# Fitting a nanobody to a bacterial pyridoxamine 5'-phosphate oxidase domain

A protein surface that mixes hydrocarbon with hydroxyl groups and charges makes conflicting demands on a binder. Covering the nonpolar patches releases water favorably, but each polar group buried along the way needs a new partner. Such a surface occurs on the target considered here, a bacterial pyridoxamine 5'-phosphate oxidase N-terminal domain-containing protein. All structures and binding effects described below come from computation, and none has been measured.

Target sequence: MTAKLKKEIFAYFKQTQPVYLATNDGNEPRVRPVTLIWFEEKFWIATGSSDAKVKQLFSNDNIEFCLPIKDDKNMGYIRGAGIAEIMEDLVTRTKIADNIEFIKHFWQDPSDPDFVLLHIDLQEIEYLPIGQMLATRMKI

Starting binder, a nanobody (VHH) of 113 residues: DVQLVESGGGLVQPGGSLRLSCAASESIFGITAVAWYRQGPGEQRELVAVIFSSGTTNYADSVKGRFTISRDNAKNMVYLLMSNLRPEDTAVYYCNRGLKGPWGQGTQVTVSS

The predicted pose of the binder on its target:
Amino acid sequence: MTAKLKKEIFAYFKQTQPVYLATNDGNEPRVRPVTLIWFEEKFWIATGSSDAKVKQLFSNDNIEFCLPIKDDKNMGYIRGAGIAEIMEDLVTRTKIADNIEFIKHFWQDPSDPDFVLLHIDLQEIEYLPIGQMLATRMKI
Amino acid sequence: DVQLVESGGGLVQPGGSLRLSCAASESIFGITAVAWYRQGPGEQRELVAVIFSSGTTNYADSVKGRFTISRDNAKNMVYLLMSNLRPEDTAVYYCNRGLKGPWGQGTQVTVSS
Repeated sequence: MTAKLKKEIFAYFKQTQPVYLATNDGNEPRVRPVTLIWFEEKFWIATGSSDAKVKQLFSNDNIEFCLPIKDDKNMGYIRGAGIAEIMEDLVTRTKIADNIEFIKHFWQDPSDPDFVLLHIDLQEIEYLPIGQMLATRMKI
Repeated sequence: DVQLVESGGGLVQPGGSLRLSCAASESIFGITAVAWYRQGPGEQRELVAVIFSSGTTNYADSVKGRFTISRDNAKNMVYLLMSNLRPEDTAVYYCNRGLKGPWGQGTQVTVSS
């Protein structure tokens, strides 16, 4: 991926924004909206230990998120595919919880055992620019 | 980092019971989850059960009602109590913190008459 194209794509990521996250449940795809966190040039998802998507990641940690993008008239998307990893490091969990406001609404203490922080090890991006007919798929 | 070592496997008859142990090299307090996986002959490794530090547990459908996962933070141990064992439960059992390596050597469970 060229530096220019990477800069264009990554300009769409906000500190927090809704995306659609796909996971695997045996042979069946599952999808739901999640808050994608872009912080310190890494992607994160905060979730609860009893959430169905967490159970699914223990069987298959391959994921893909879809970020719809648009202007007034046209649409595109960014799809990010990779591996979801549980981040157990308390320093990292604390830093994320201190900087991402919605987290403390759900887990006031970053050491809360119900708080699961996922790091997305992004491996591939598919980019459909707004108003285009063809997407480009790129390795990271 | 924490190392996890499996033990407690063996040969049992159908309908029997066995308890597997997963020993941690240091405190499991900071470990979000420990899971048991198994791999039968010629099969892919599959999730059996997971236990979170919160106490939340999940089980594969094939073992629900027969297997119980538990953790003992004071002893740095996670256990898998297997009851009403079937020949299909024959596998090498592994404990791990998720799907990523490294994997231990595992402990063999063989269910045969």

Numbering runs sequentially along each chain and follows no antibody scheme. In the starting model, binder residues A33, A35, L47, V50, F52 and L99 gather around target F58, while binder Y37 hydrogen-bonds to its backbone. CDR1 meets target I86 and E88, CDR2 lies against the loops carrying target S49 and P113, and CDR3 forms salt bridges with target E85 and E88. Each round edits the current lead, the best design so far, and is judged against it.

## CDR3 and the surface beside target F58

Round 1 makes the edit L99Y, replacing a CDR3 leucine that lies along target F58, S59, N60 and D61. The prediction: a worse binder. The variant cannot be placed reliably on the target, so its contacts are unknown. A rigid phenol ring may be too bulky for the space the leucine occupies, and the starting design remains the lead.

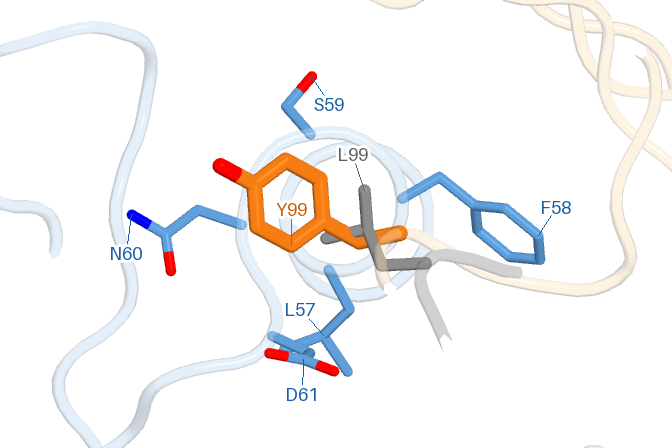
Binder edit L99Y near target L57, F58, S59, N60 and D61, with the old side chain in gray, the new one in orange and target residues in blue. Only one of the repeated predictions is pictured each time, with dashes for its possible hydrogen bonds; the description keeps to bonds found in a majority of the models.

Round 2 tests K100I at the neighboring position, where the lysine rests against target E85 and forms a salt bridge with it. In the model, this variant behaves as a compromised binder. Its binding geometry is again uncertain. Isoleucine has neither the charge nor the reach of lysine, which plausibly leaves the acidic surface without a partner.

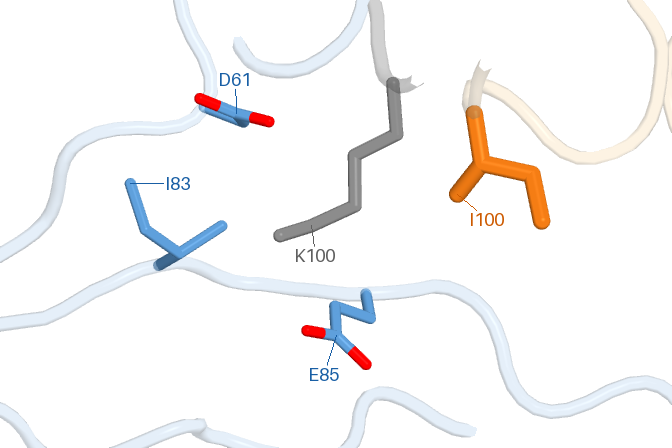
K100I, overlaid on the earlier design's pose, with target D61, I83 and E85.

Round 3 exchanges the same lysine, still paired with target E85, through K100R. Computed binding moves upward relative to the current lead, and the edit is carried forward. The arginine forms its salt bridge with target D61 instead and leans on target I83. Its broad guanidinium group apparently preserves the useful charge while reaching a better arrangement.

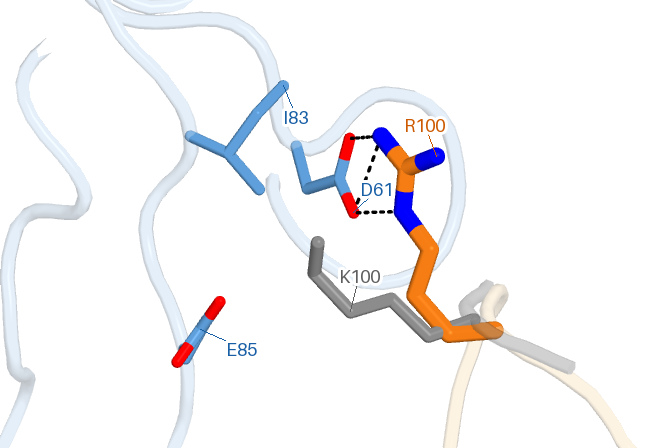
K100R beside target D61, I83 and E85.

Round 4 applies L99I to a leucine that now touches target S59 and N60. If the binder acquires this edit, the complex is expected to be more stable, so I99 joins the lead. The isoleucine contacts target F58, S59 and D61, although a backbone hydrogen bond from binder Y59 to target K55 disappears. Since the two side chains are isomers, shape is the likely cause: branching nearer the backbone may suit this surface.

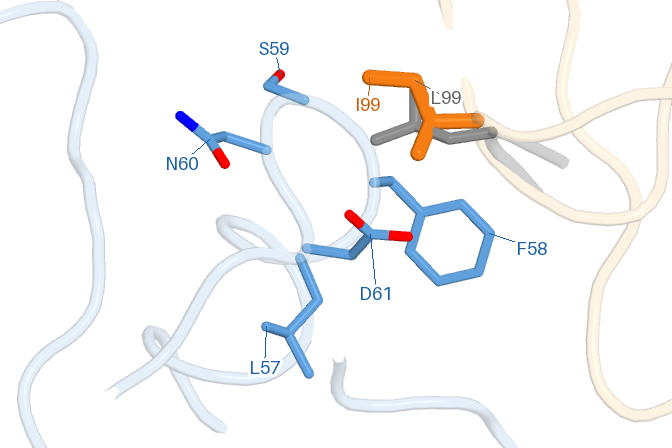
L99I alongside the target stretch from L57 to D61.

## Around target I83, E88 and P113

Round 5 introduces T32I in CDR1. The threonine contacts target I86 and E88, hydrogen-bonding to the latter through both backbone and side chain. In this binder, the edit is predicted to boost binding, and it is retained. Isoleucine keeps the packing and the backbone bond while giving up the hydroxyl bond. Elsewhere, binder Y37 settles against target F58, and binder Y59 regains its bond to target K55. The hydroxyl seems dispensable, perhaps because a larger side chain fills the space beside target I86 better.

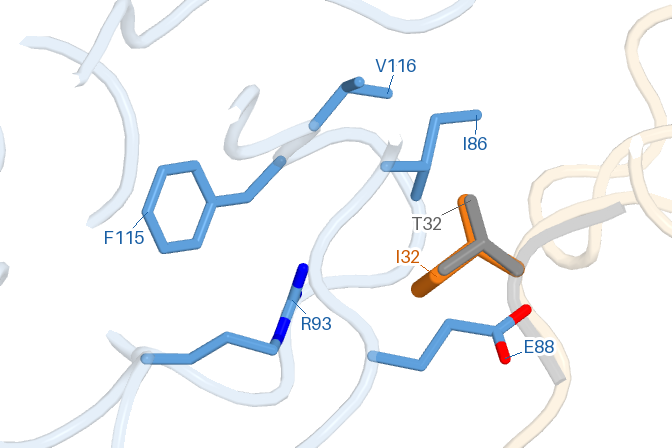
T32I among target I86, E88, R93, F115 and V116.

Round 6 makes R100W, replacing the arginine that touches target I83 and pairs with target D61. In the model, this appears to leave the binder far worse at binding the target. No dependable arrangement of the complex emerges. The large indole surface probably cannot make up for the missing ion pair.

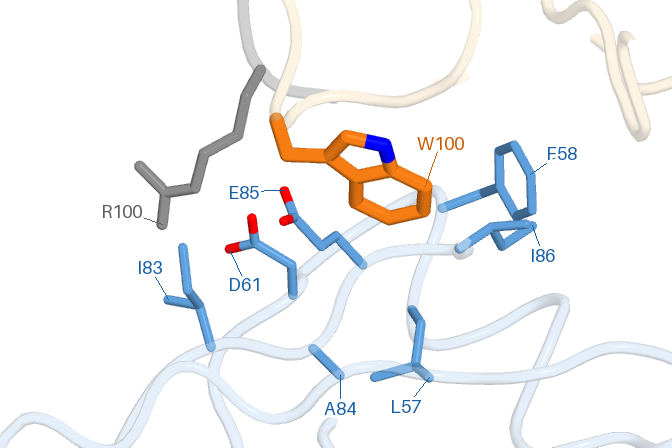
R100W with target L57, F58, D61 and I83 through I86.

Round 7 brings S54I to CDR2, where the serine hydrogen-bonds to target S49 and sits against target P113 and D114. The computed result: a much worse binder. Isoleucine retains only the contact with target P113. This polar niche seems to call for a small hydrogen-bonding group, and branched hydrocarbon may crowd it while offering its oxygen atoms no partner.

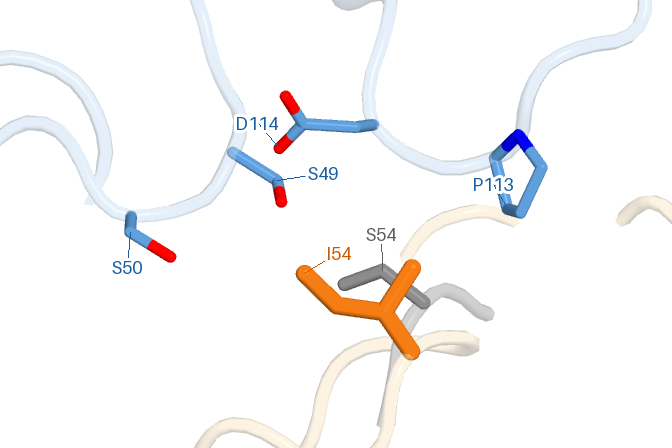
S54I near target S49, S50, P113 and D114.

Round 8 tests R100F, again at the arginine that engages target D61 and I83. The variant behaves, by prediction, as a severely compromised binder, and the model finds no trustworthy placement for it. Isoleucine, tryptophan and phenylalanine all fare worse than the cation they replace. Their differing sizes suggest that loss of charge is the shared problem, and R100 stays.

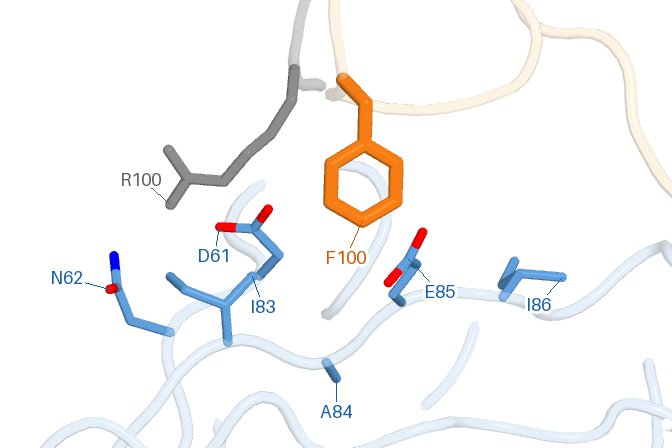
R100F with target D61, N62 and I83 through I86.

## The target S49 loop and positions outside the contact surface

Round 9 makes N58H at a CDR2 asparagine that touches only target K55. According to the model, binding moves upward, and H58 enters the current lead. Histidine keeps that contact, adds packing against target S50 and hydrogen-bonds to the backbone of target S49. Nearby, binder F52 reaches target V116, binder S54 bonds to target D114, and binder T56 meets target S49. A flat, polar ring may help seat the whole of CDR2.

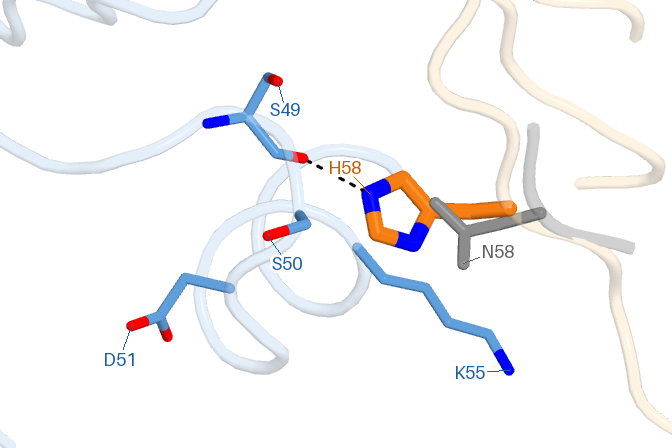
N58H facing target S49, S50, D51 and K55.

Round 10 introduces V34L at a CDR1 position with no persistent target contact. With this edit, the complex is expected to be about as stable as before. Leucine likewise stays clear of the target, which presumably explains why the extra methylene matters so little. The lead keeps its valine.

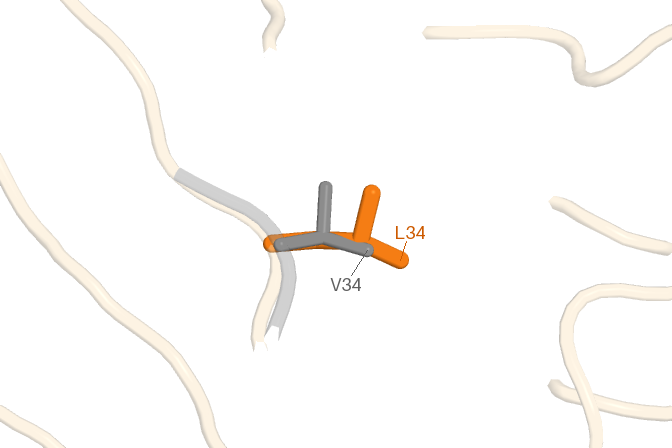
V34L, with no target residue near enough to be drawn.

Round 11 applies H58Q to the histidine that bonds to the backbone of target S49 and rests on target S50 and K55. The edit reduces predicted binding and is set aside. Glutamine preserves the hydrogen bond and the contact with target K55 but loses target S50. The advantage of histidine therefore seems to depend on the packing or rigidity of its ring, beyond the hydrogen bond alone.

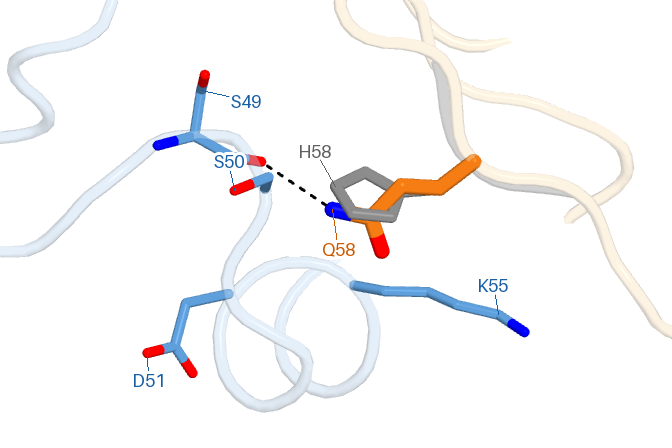
H58Q beside target S49, S50, D51 and K55.

Round 12 tests T57I at a CDR2 threonine that makes no lasting contact with the target. In the model, the binder appears to be left no better or worse at binding. Isoleucine finds no partner either, and the edit is not kept. Adjacent side chains in an extended segment often point in opposite directions, so a residue between two contacting positions can contribute little.

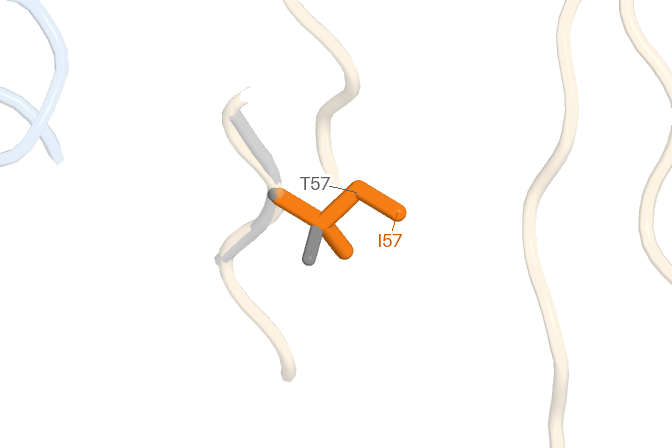
T57I, with no target residue within drawing distance.

## Across the three binding loops

Round 13 combines V50E/F52I/I99L. Binder V50 touches target F58, binder F52 spans target S49, V54, F58 and V116, and binder I99 now meets target S59 and D61. The modelled outcome: a far worse binder.

Binder E50 still abuts target F58, I52 loses target V54 and V116, and L99 lies along target F58 through D61. CDR2 also rearranges, gaining hydrogen bonds to the backbone of target P113 while losing others to target S49 and D114. A carboxylate pressed against a phenyl ring and the removal of aromatic packing are both plausible costs, and I99L reverses an earlier gain, but their shares cannot be separated.

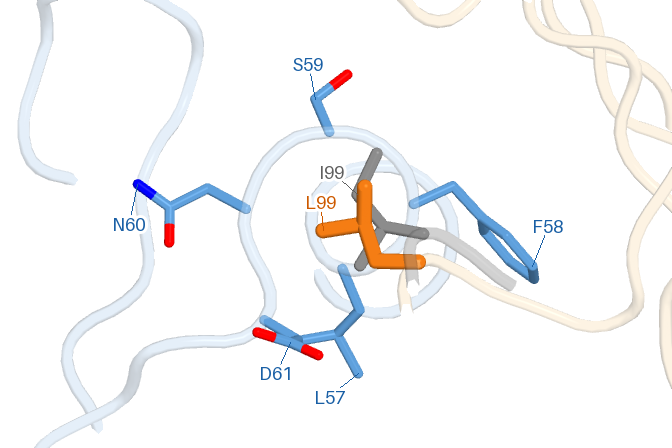
I99L with target L57, F58, S59, N60 and D61.

Round 14 makes I32Y/S54G/H58Y. Beforehand, binder I32 contacts target I86 and E88, binder S54 touches target P113 and bonds to D114, and binder H58 engages target S49, S50 and K55. This variant is predicted to behave as a heavily compromised binder.

Binder Y32 loses target I86 and the backbone bond to E88, while G54 only grazes target P113. Binder F52 and T56 shed contacts too. Binder Y58 hydrogen-bonds to the backbone of target S49, S50 and D51, yet no longer packs against S50. The new bonds apparently fail to offset the losses, though no single edit can be blamed.

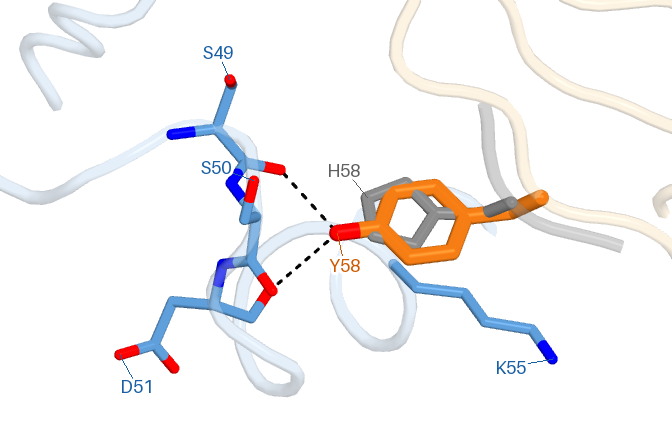
H58Y next to target S49, S50, D51 and K55.

Round 15 tests I32L/H58N/I99G. Binder I32 lies on target I86 and E88, H58 on target S50 and K55, and I99 on target S59 and D61. Together the edits sharply reduce computed binding, and the position of the nanobody becomes uncertain. Restoring asparagine undoes round 9, and glycine removes a side chain while probably loosening CDR3. The effect of leucine alone remains unknown, and the current lead stands.

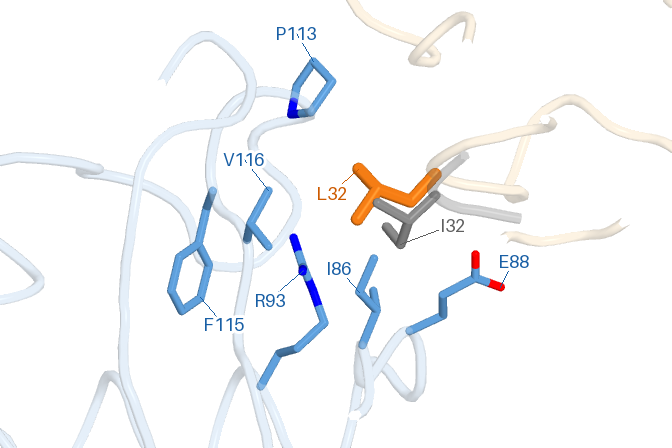
I32L among target I86, E88, R93, P113, F115 and V116.

Round 16 introduces I32Q/V34L/T56V. Binder I32 contacts target I86 and E88, with a backbone bond to the latter, and V34 has no steady partner. Binder T56 touches target S49 and S50 and hydrogen-bonds to target S49 and D114. Given these edits, the complex is expected to be more stable, and all three are carried forward.

Binder Q32 keeps the isoleucine's contacts and adds hydrogen bonds to target R93 and the backbone of target P113 and F115. Binder V56 retains the threonine's packing without its bonds, and L34 remains apart from the target. Binder F52 gains target I86, while binder A35 leaves target F58. Glutamine is an attractive explanation, since its methylenes can pack while its amide reaches polar groups beyond, and V34L alone is neutral in round 10. No variant, however, separates I32Q from T56V.

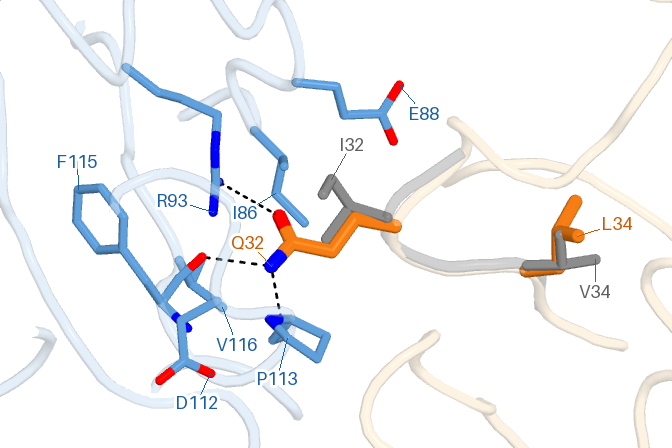
I32Q and V34L with target I86, E88, R93, D112, P113, F115 and V116.

## CDR1 beside target E88

Round 17 applies A33T to an alanine that sits against target F58. Modelled binding moves downward from the current lead. Threonine keeps that contact and hydrogen-bonds to target E88 through both backbone and side chain. Binder D61 also gains a salt bridge with target K55, and binder I99 reaches target F58. Against this, binder Y37 loses its packing on target F58, binder F52 leaves target I86, and binder S54 loses its bond to target S49. Extra bulk at the center may displace neighbors at a cost that the new bonds do not repay, and alanine is retained.

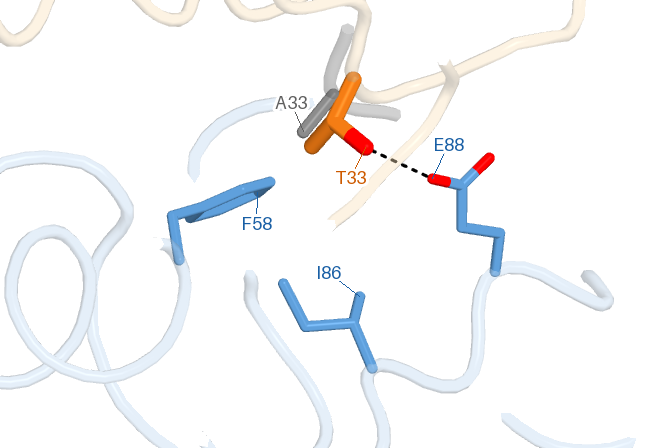
A33T with target F58, I86 and E88.

Round 18 makes G30Y at a CDR1 glycine that only brushes target E88. In the model, the edit appears to leave the binder about equally able to bind. Tyrosine makes the same marginal contact, suggesting that its ring finds little to engage, and the edit is not adopted.

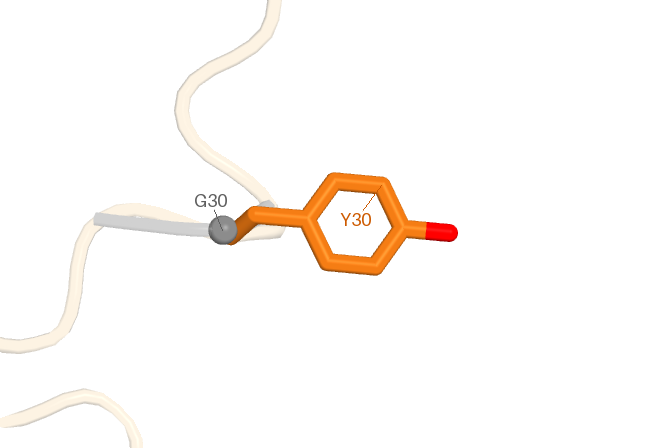
G30Y, with no target residue close enough to show.

## The assembled interface

The best design overall comes from round 16. It carries T32Q/V34L/T56V/N58H/L99I/K100R relative to the starting nanobody and is predicted to bind far better, with a confidently modelled interface.

Final sequence: DVQLVESGGGLVQPGGSLRLSCAASESIFGIQALAWYRQGPGEQRELVAVIFSSGVTHYADSVKGRFTISRDNAKNMVYLLMSNLRPEDTAVYYCNRGIRGPWGQGTQVTVSS

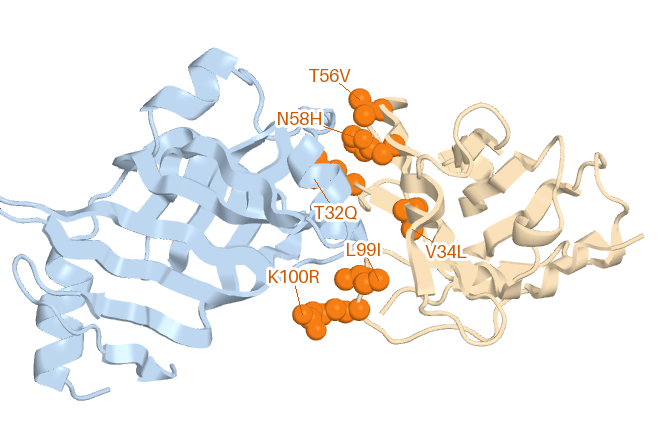
The whole final complex, with the target in pale blue, the binder in pale orange and side chains that differ from the start as orange spheres.

The predictions favor a close, largely nonpolar enclosure for target F58, built from binder A33, Y37, L47, V50 and F52. Within it, position 33 does better as alanine than as threonine. In CDR3, they favor isoleucine at 99 and a cation at 100, preferably arginine paired with target D61. Binder R97, which is never edited, pairs with target E88.

In CDR2, the favored residues are a small, hydrogen-bonding serine at 54 and a histidine at 58 that both packs and bonds against the target S49 loop. Binder position 32 does best when it covers target I86 and keeps its backbone bond to target E88. Glutamine there extends the polar network, although it is supported only in combination with binder L34 and V56.

The predictions argue against hydrophobic replacements at binder positions 54 and 100, against tyrosine at 99 and, less directly, against charge or lost aromatic packing around target F58. The single edits at binder positions 30, 34 and 57 make little computed difference. Throughout, added hydrogen bonds appear to help only when the surrounding packing is largely preserved.